Side-chain swaps in a nanobody against a ribonuclease P protein

The target was the ribonuclease P protein component from Sphingobacteriaceae.

Target sequence: MNTFHKEERLCSRKYLDLLFKNGSSFLLYPFRISYLFVPEAAAFPAQIVINVAKKRYKRAVDRNLLKRRTREVYRLHKQEFLYQHLAQPDRQLLLAVQFVGKQKYAFPFLEKKLCAALKKLTTSLEDVQGS

Starting nanobody, numbered sequentially rather than by an antibody scheme: QVKLQESGGGLVQPGGSLRLSCASSVPISSLFSIGWYRQAPGKQRELVAGILLLEYLIYADSVKGRFTISRDDAKNTVFLQMNSLTTEDTAVYYCNALVKNGLRYRSYWGQGTQVTVSS

Predicted starting complex, target first:
């Protein structure tokens, strides 16, 4: 079941400030990914915000189109590429996905790139099996 | 290994106060976060208050203004001062610590201490 509940949306001003001040980030064009764990036990393992820069896309219809496409990619792929690596009862991931691309890319390109970005993120999060 | 030991729970009347302690086997400065969760009967565990990155204080909305988290680094101890208690605060309170090593996190829990607010 591919759902996207309001509790999966990162809306807290406090947590947004924490994420952008203390989070880690990387670029995988056309996305900049920012992330931080917080000590929150919640029904979902992550909260996400998706942004498109107003300076690059002045028309709201364009920004909304790119946000909708990116959100749909996330909705379809979050379980496989993110959530199965995160299900911990004592922490939640704060995630920001900023579209920084130079074109209004279609869904298949965004799909390929966001999945690659989530895979890069979760590969970095995988526990090196220590004893 | 991090071992956490809670103390200070008990029975208190509404409007009263309690102070919980969580003693850590390691310095607080070595932890990514440390704080308090609680679980009431029939409810999911929830964050009460935490210290993240040694400086960011996080409080659940339900306890803001009534509860204060603090620490004593010399004693490796974190405290939760609980004031103006109500029956809705009745729960087992757990200390939790996260240790971060690179991007990996390990979680440690205490055994819990019961807080009961009853008239």

All structures and outcomes below are computed predictions, and none was measured in an experiment.

(1) The first mutant combined Tyr56Asp/Arg106Val. In CDR2, Tyr56 had rested against target Leu18 and hydrogen-bonded to target Asn22, while Arg106 in CDR3 had no stable partner. The calculation disfavored the pair. The mutant could not be placed reliably, possibly because a short, charged aspartate is a poor cover for leucine, although the swaps were not separated.

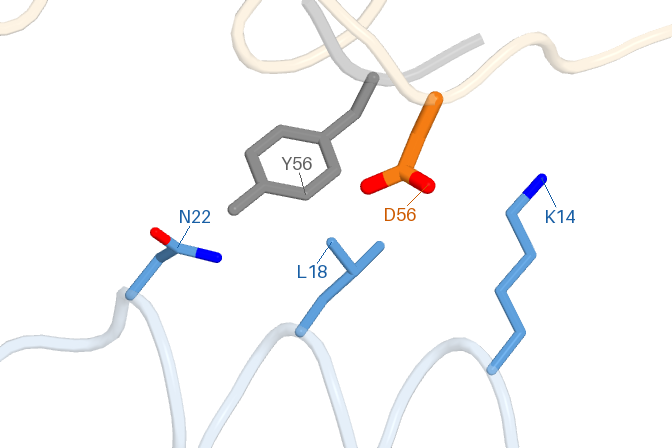
Tyr56Asp near target Lys14, Leu18 and Asn22, with the old side chain gray, the new one orange and target residues blue. In every panel, a dashed line is a polar contact in that particular model; a bond that most other predictions lack is treated as absent in the text.

(2) Ser107Thr altered a CDR3 serine that hydrogen-bonded to target Asp90. The predicted effect was negative. Threonine keeps the hydroxyl and adds a methyl group, but without a dependable model of the complex, the cause remained unclear.

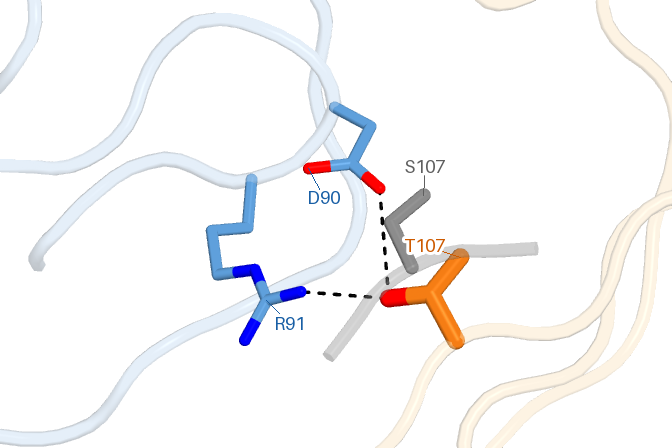
Ser107Thr beside target Asp90 and Arg91.

(3) Leu57Ile changed a CDR2 residue whose backbone hydrogen-bonded to target Lys14. This mutant was disfavored, and its placement was uncertain. Branching closer to the backbone may have disturbed the loop in this sequence context.

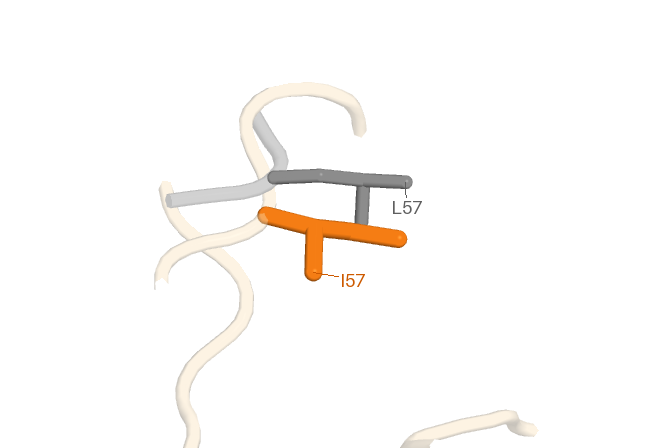
Leu57Ile, with no target residue near enough to be drawn.

(4) Arg104Phe replaced a CDR3 arginine lying along target Glu126, Asp127 and Val128. The effect was predicted to be negative, so the starting design remained the current lead. No convincing complex emerged; a positive charge probably suited this acidic stretch better than a nonpolar ring.

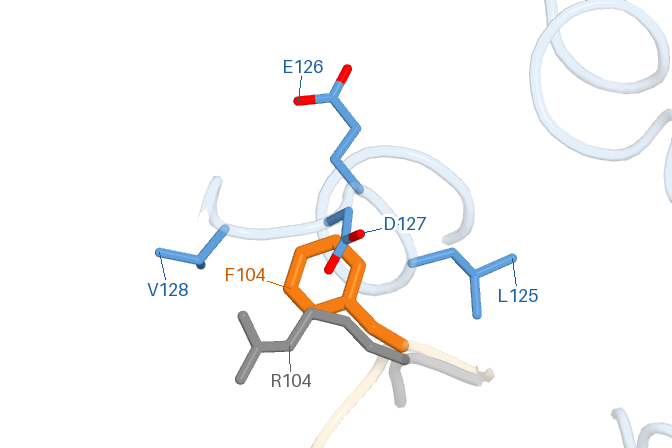
Arg104Phe laid onto the earlier design's pose, with target Leu125, Glu126, Asp127 and Val128.

(5) Phe32Asn/Leu57Ile/Ile58Thr spanned CDR1 and CDR2. Phe32 had grazed target Phe37, the Leu57 backbone had bonded to target Lys14, and Ile58 had leaned on target Pro39. The calculation strongly favored this mutant, which became the current lead. Asn32 hydrogen-bonded to the backbone of target Phe37, Thr58 stayed against the proline, and Ile57 had no lasting contact. Binder Tyr56, Leu98 and Lys100 gained contacts with target Lys14, Phe37 and Asn22, respectively, while binder Tyr37 and Ser107 lost hydrogen bonds to target Pro39 and Asp90. Trading a marginal ring contact for a backbone hydrogen bond plausibly helped, but no swap could be credited individually. Notably, the combination included Leu57Ile, which had been disfavored alone.

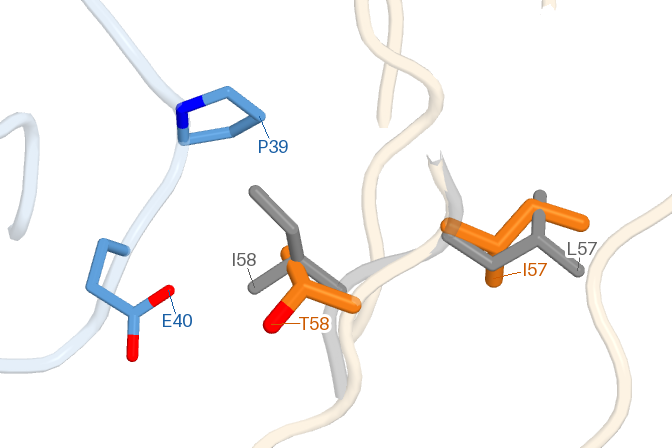
Ile58Thr and Leu57Ile with target Pro39 and Glu40, the old binder laid onto the new pose.

(6) Leu52Ile reshaped a CDR2 side chain seated against target Val38 and Pro39. The predicted effect was positive, and the mutant took over as the current lead. Ile52 kept the same partners, and binder Tyr105 additionally reached target Leu36, suggesting a small adjustment in hydrophobic fit.

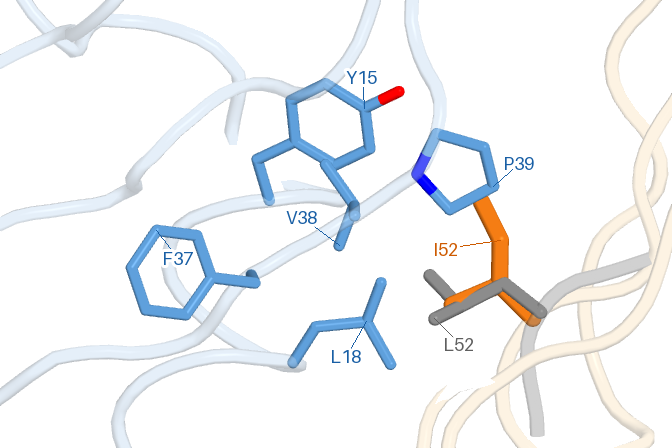
Leu52Ile among target Tyr15, Leu18, Phe37, Val38 and Pro39.

(7) Ile52Leu/Leu54Gly restored leucine where Ile52 had touched target Val38 and Pro39, and removed a CDR2 side chain with no regular target contact. Favored by the calculation, it became the current lead. Leu52 met the same target residues and Gly54 met none, while binder Tyr37, Thr58 and Tyr105 lost contacts with target Asp90, Glu40 and Leu36. Only Gly54 distinguished this design from mutant 5, so it accounted for the gain over that design. The contacts did not explain why; glycine may have eased the turn of the loop.

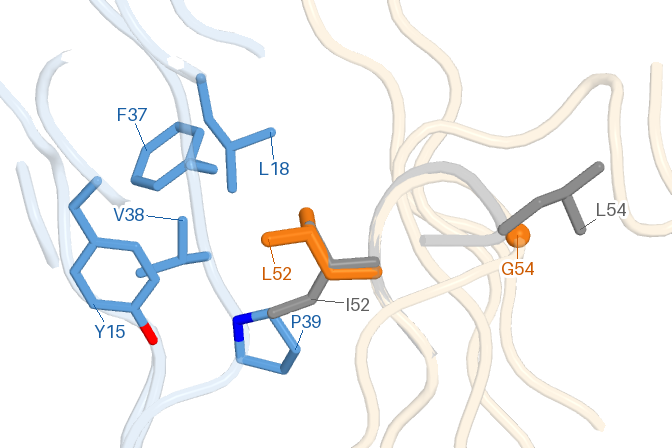
Ile52Leu/Leu54Gly with target Tyr15, Leu18, Phe37, Val38 and Pro39.

(8) Gly54Leu/Ile57Leu returned the original leucines to two positions that had no persistent target partner. The predicted effect was strongly negative. Neither leucine engaged the target, which suggested an indirect influence through the shape of CDR2.

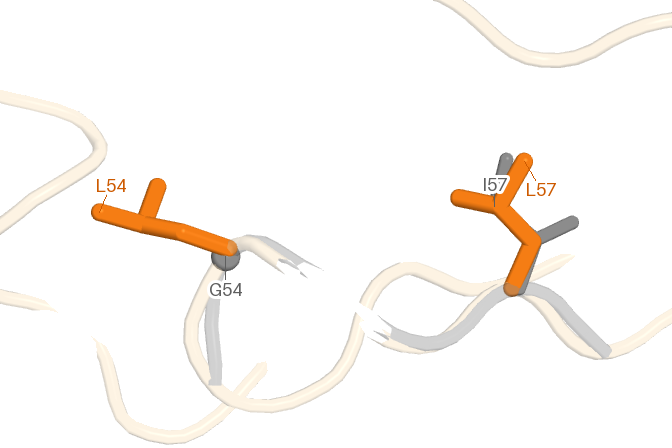
Gly54Leu/Ile57Leu, with no target residue close enough to appear.

(9) Ser107Gln lengthened a residue that only brushed target Arg91, Asp127 and Val128. The prediction was essentially unchanged, and the swap was not kept. Gln107 hydrogen-bonded to target Arg91 and lay against Val128. Target Asp90 gained a bond from binder Tyr37 but lost its contacts with binder Leu47, so gains and losses may have cancelled.

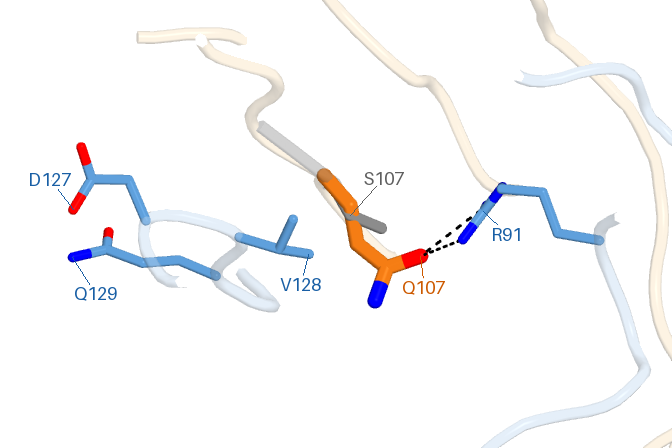
Ser107Gln near target Arg91, Asp127, Val128 and Gln129.

(10) Tyr105Arg replaced a CDR3 tyrosine that nestled against target Tyr35 and Phe37 and hydrogen-bonded to the latter's backbone. Its own backbone had paired with that of target Glu126. The calculation strongly disfavored the swap and gave no reliable complex. Arginine probably could not reproduce the combination of an aromatic surface and a well-placed hydroxyl.

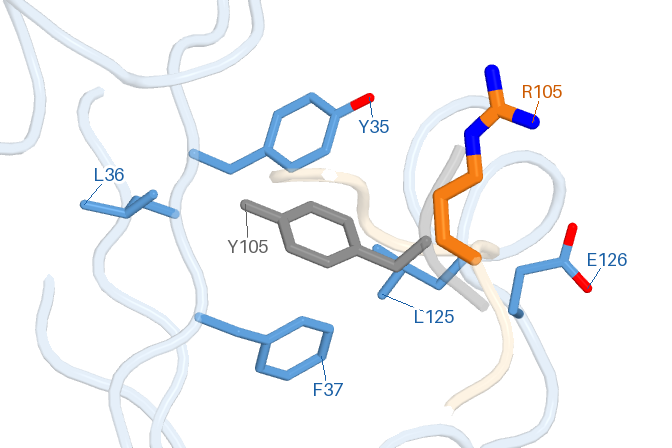
Tyr105Arg laid onto the earlier design's pose, with target Tyr35, Leu36, Phe37 and Glu126.

(11) Leu103Phe enlarged a CDR3 residue that sat on target Phe26 and Tyr35, with its backbone bonded to the latter. A large negative effect was predicted. Phe103 retained the Phe26 contact and the bond but no longer packed against Tyr35. Binder Asn96 and Tyr105 lost hydrogen bonds to target Arg91 and Phe37, as though the rigid ring had displaced the loop.

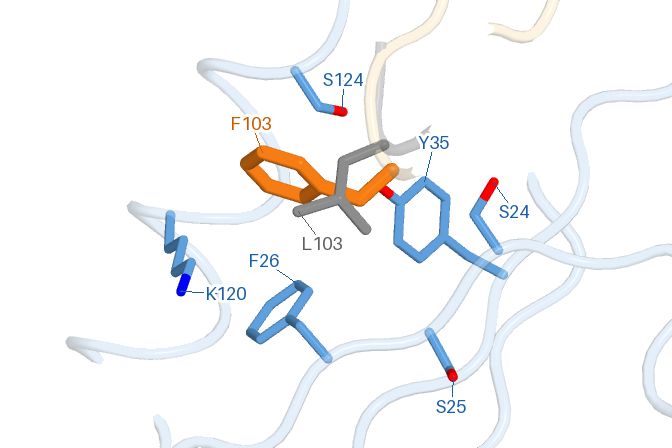
Leu103Phe beside target Ser24, Phe26, Tyr35 and Ser124.

(12) Leu98His put a polar ring where a CDR3 leucine had touched target Phe37 and Arg91. The mutant was strongly disfavored. His98 kept both neighbors and added a hydrogen bond to the arginine, while binder Tyr105 reached target Leu36 and binder Leu47 lost its packing with target Asp90. The new bond may not have repaid the cost of burying a polar group.

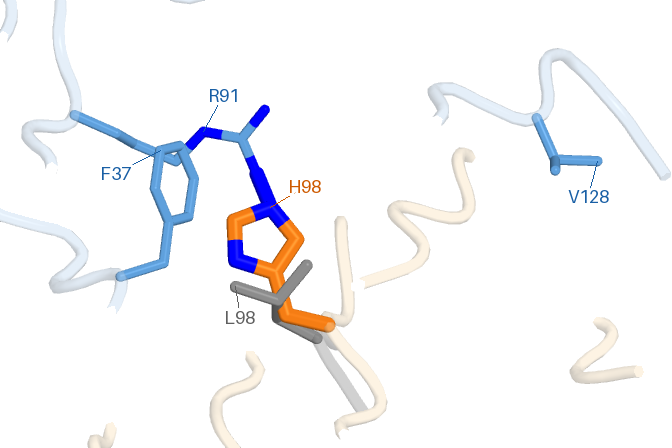
Leu98His with target Phe37, Arg91 and Val128.

(13) Tyr56Lys/Leu98Val/Leu103Glu changed the tyrosine on target Leu18, the leucine on target Phe37 and Arg91, and the leucine on target Phe26 and Tyr35. Its predicted effect was strongly negative, with no trustworthy placement. Charges facing nonpolar surfaces and a shorter side chain at 98 could each have contributed.

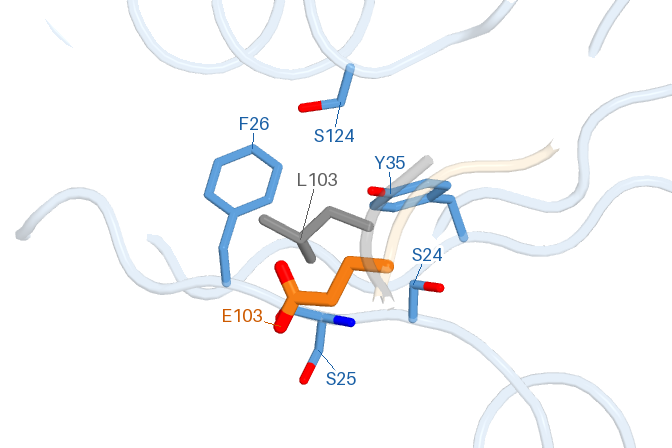
Leu103Glu laid onto the earlier design's pose, with target Ser24, Phe26, Tyr35 and Ser124.

(14) Asn32Phe/Leu103Ile/Tyr105Lys replaced the asparagine bonded to the backbone of target Phe37, along with the residues covering target Phe26, Tyr35 and Phe37. The calculation disfavored it by a wide margin. The complex was too uncertain to interpret, although the result agreed with mutant 10, which had also exchanged Tyr105 for a basic residue.

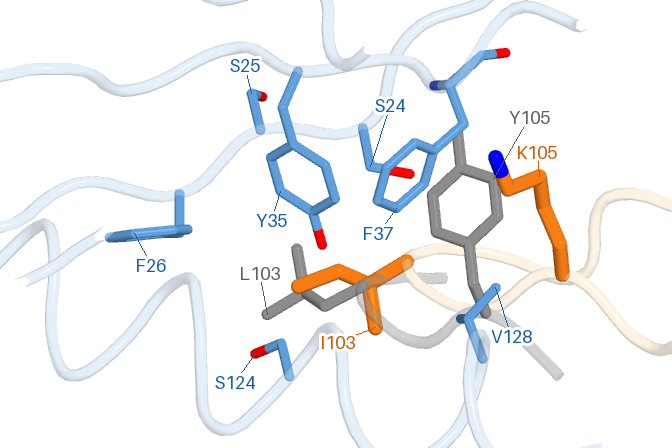
Tyr105Lys and Leu103Ile near target Phe26, Tyr35, Phe37 and Val128.

(15) Asn96Trp replaced a CDR3 asparagine that hydrogen-bonded to target Arg91. The computed effect was large and negative. Trp96 instead lay against target Pro39 and Asp90 and bonded to the aspartate, and binder Tyr37, Lys100 and Trp109 also gained contacts. However, binder Asn32 lost its bond to target Phe37, and binder Leu47 parted from target Asp90. The bulky indole apparently created contacts at the expense of more useful ones.

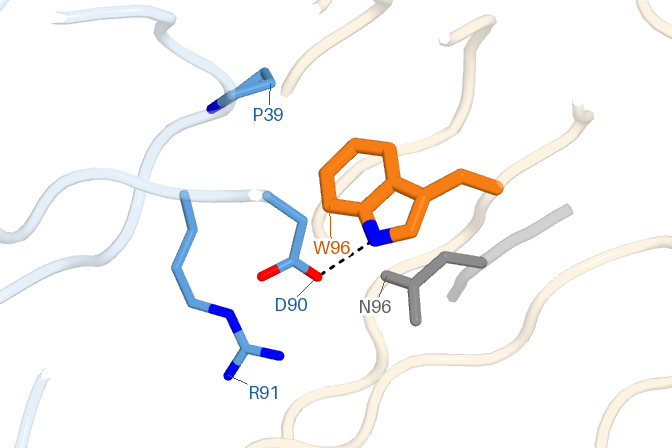
Asn96Trp beside target Pro39, Asp90 and Arg91.

(16) Ser33Thr added a methyl group to a CDR1 residue touching target Pro39. The calculation was indifferent, and the current lead stood. Thr33 made the same contact, suggesting room for the methyl but little benefit from it.

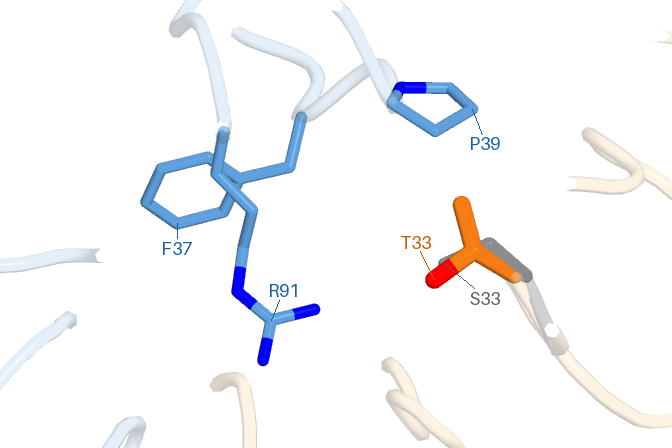
Ser33Thr with target Phe37, Pro39 and Arg91.

(17) Tyr56Trp enlarged the ring resting on target Leu18. The predicted effect was about neutral, and tyrosine was retained. Trp56 still covered the leucine, and binder Arg106 formed a salt bridge with target Asp127. Either aromatic residue seemed adequate here.

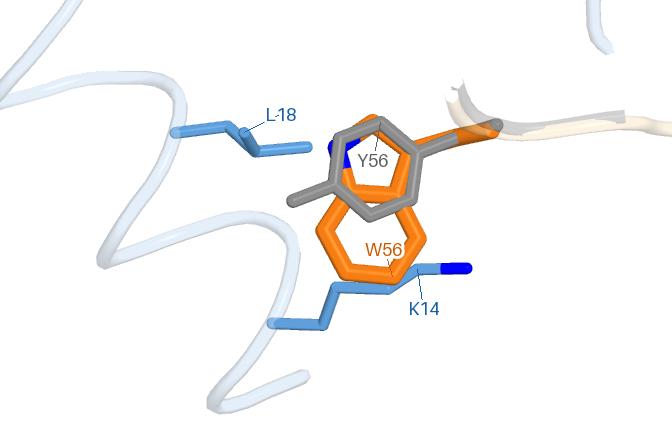
Tyr56Trp near target Lys14 and Leu18.

(18) In Tyr56Trp/Leu103Tyr/Arg106Glu, the old tyrosine had touched target Leu18, the leucine had covered target Phe26 and Tyr35, and the arginine had skimmed target Glu126. The combination was strongly disfavored. Trp56 contacted target Lys14 and Leu18. Tyr103 kept its backbone bond but left the aromatic pair for target Ser124, Glu106 approached the similarly charged target Asp127, and binder Tyr105 lost its bond to target Phe37. Because Tyr56Trp alone had been neutral, excess bulk at 103, repulsion at 106 or both were the likely causes.

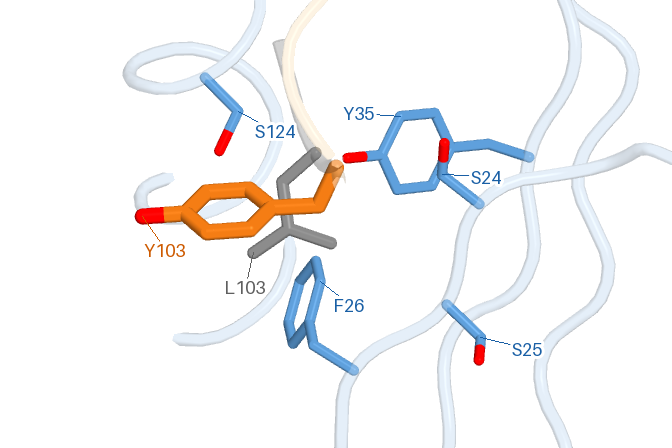
Leu103Tyr among target Ser24, Phe26, Tyr35 and Ser124.

The best design overall was mutant 7. It carried Phe32Asn/Leu54Gly/Leu57Ile/Ile58Thr, was strongly favored over the starting nanobody and had a confidently predicted interface.

Final sequence: QVKLQESGGGLVQPGGSLRLSCASSVPISSLNSIGWYRQAPGKQRELVAGILLGEYITYADSVKGRFTISRDDAKNTVFLQMNSLTTEDTAVYYCNALVKNGLRYRSYWGQGTQVTVSS

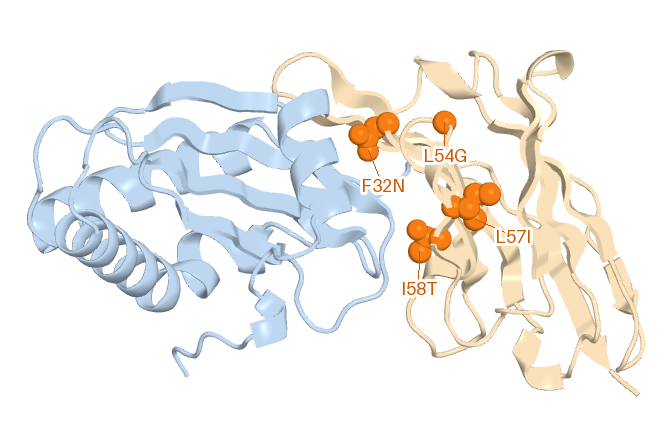
The whole final complex, with the target pale blue, the binder pale orange and side chains that differ from the start as orange spheres.

The predictions favored a binder whose CDR3 covered target Phe26, Tyr35 and Phe37 with leucines at 98 and 103 and tyrosine at 105. Small polar residues flanked this patch, with binder Asn32 bonding to the backbone of target Phe37 and binder Asn96 to target Arg91. Target Pro39 suited a small residue at binder position 33 and an aliphatic one at 52, while target Leu18 accepted tyrosine or tryptophan at 56. CDR2 fared best with Gly54 alongside Ile57 and Thr58.

The calculation disfavored rings at binder positions 96, 98 and 103, and mutants with charged residues at 56, 103 or 105. Every mutant that removed binder Arg104 or Arg106, near the target's acidic C-terminal stretch, was also disfavored, although Arg106 was never changed alone. Preserving the fit over the aromatic patch appeared to matter more than adding hydrogen bonds around it.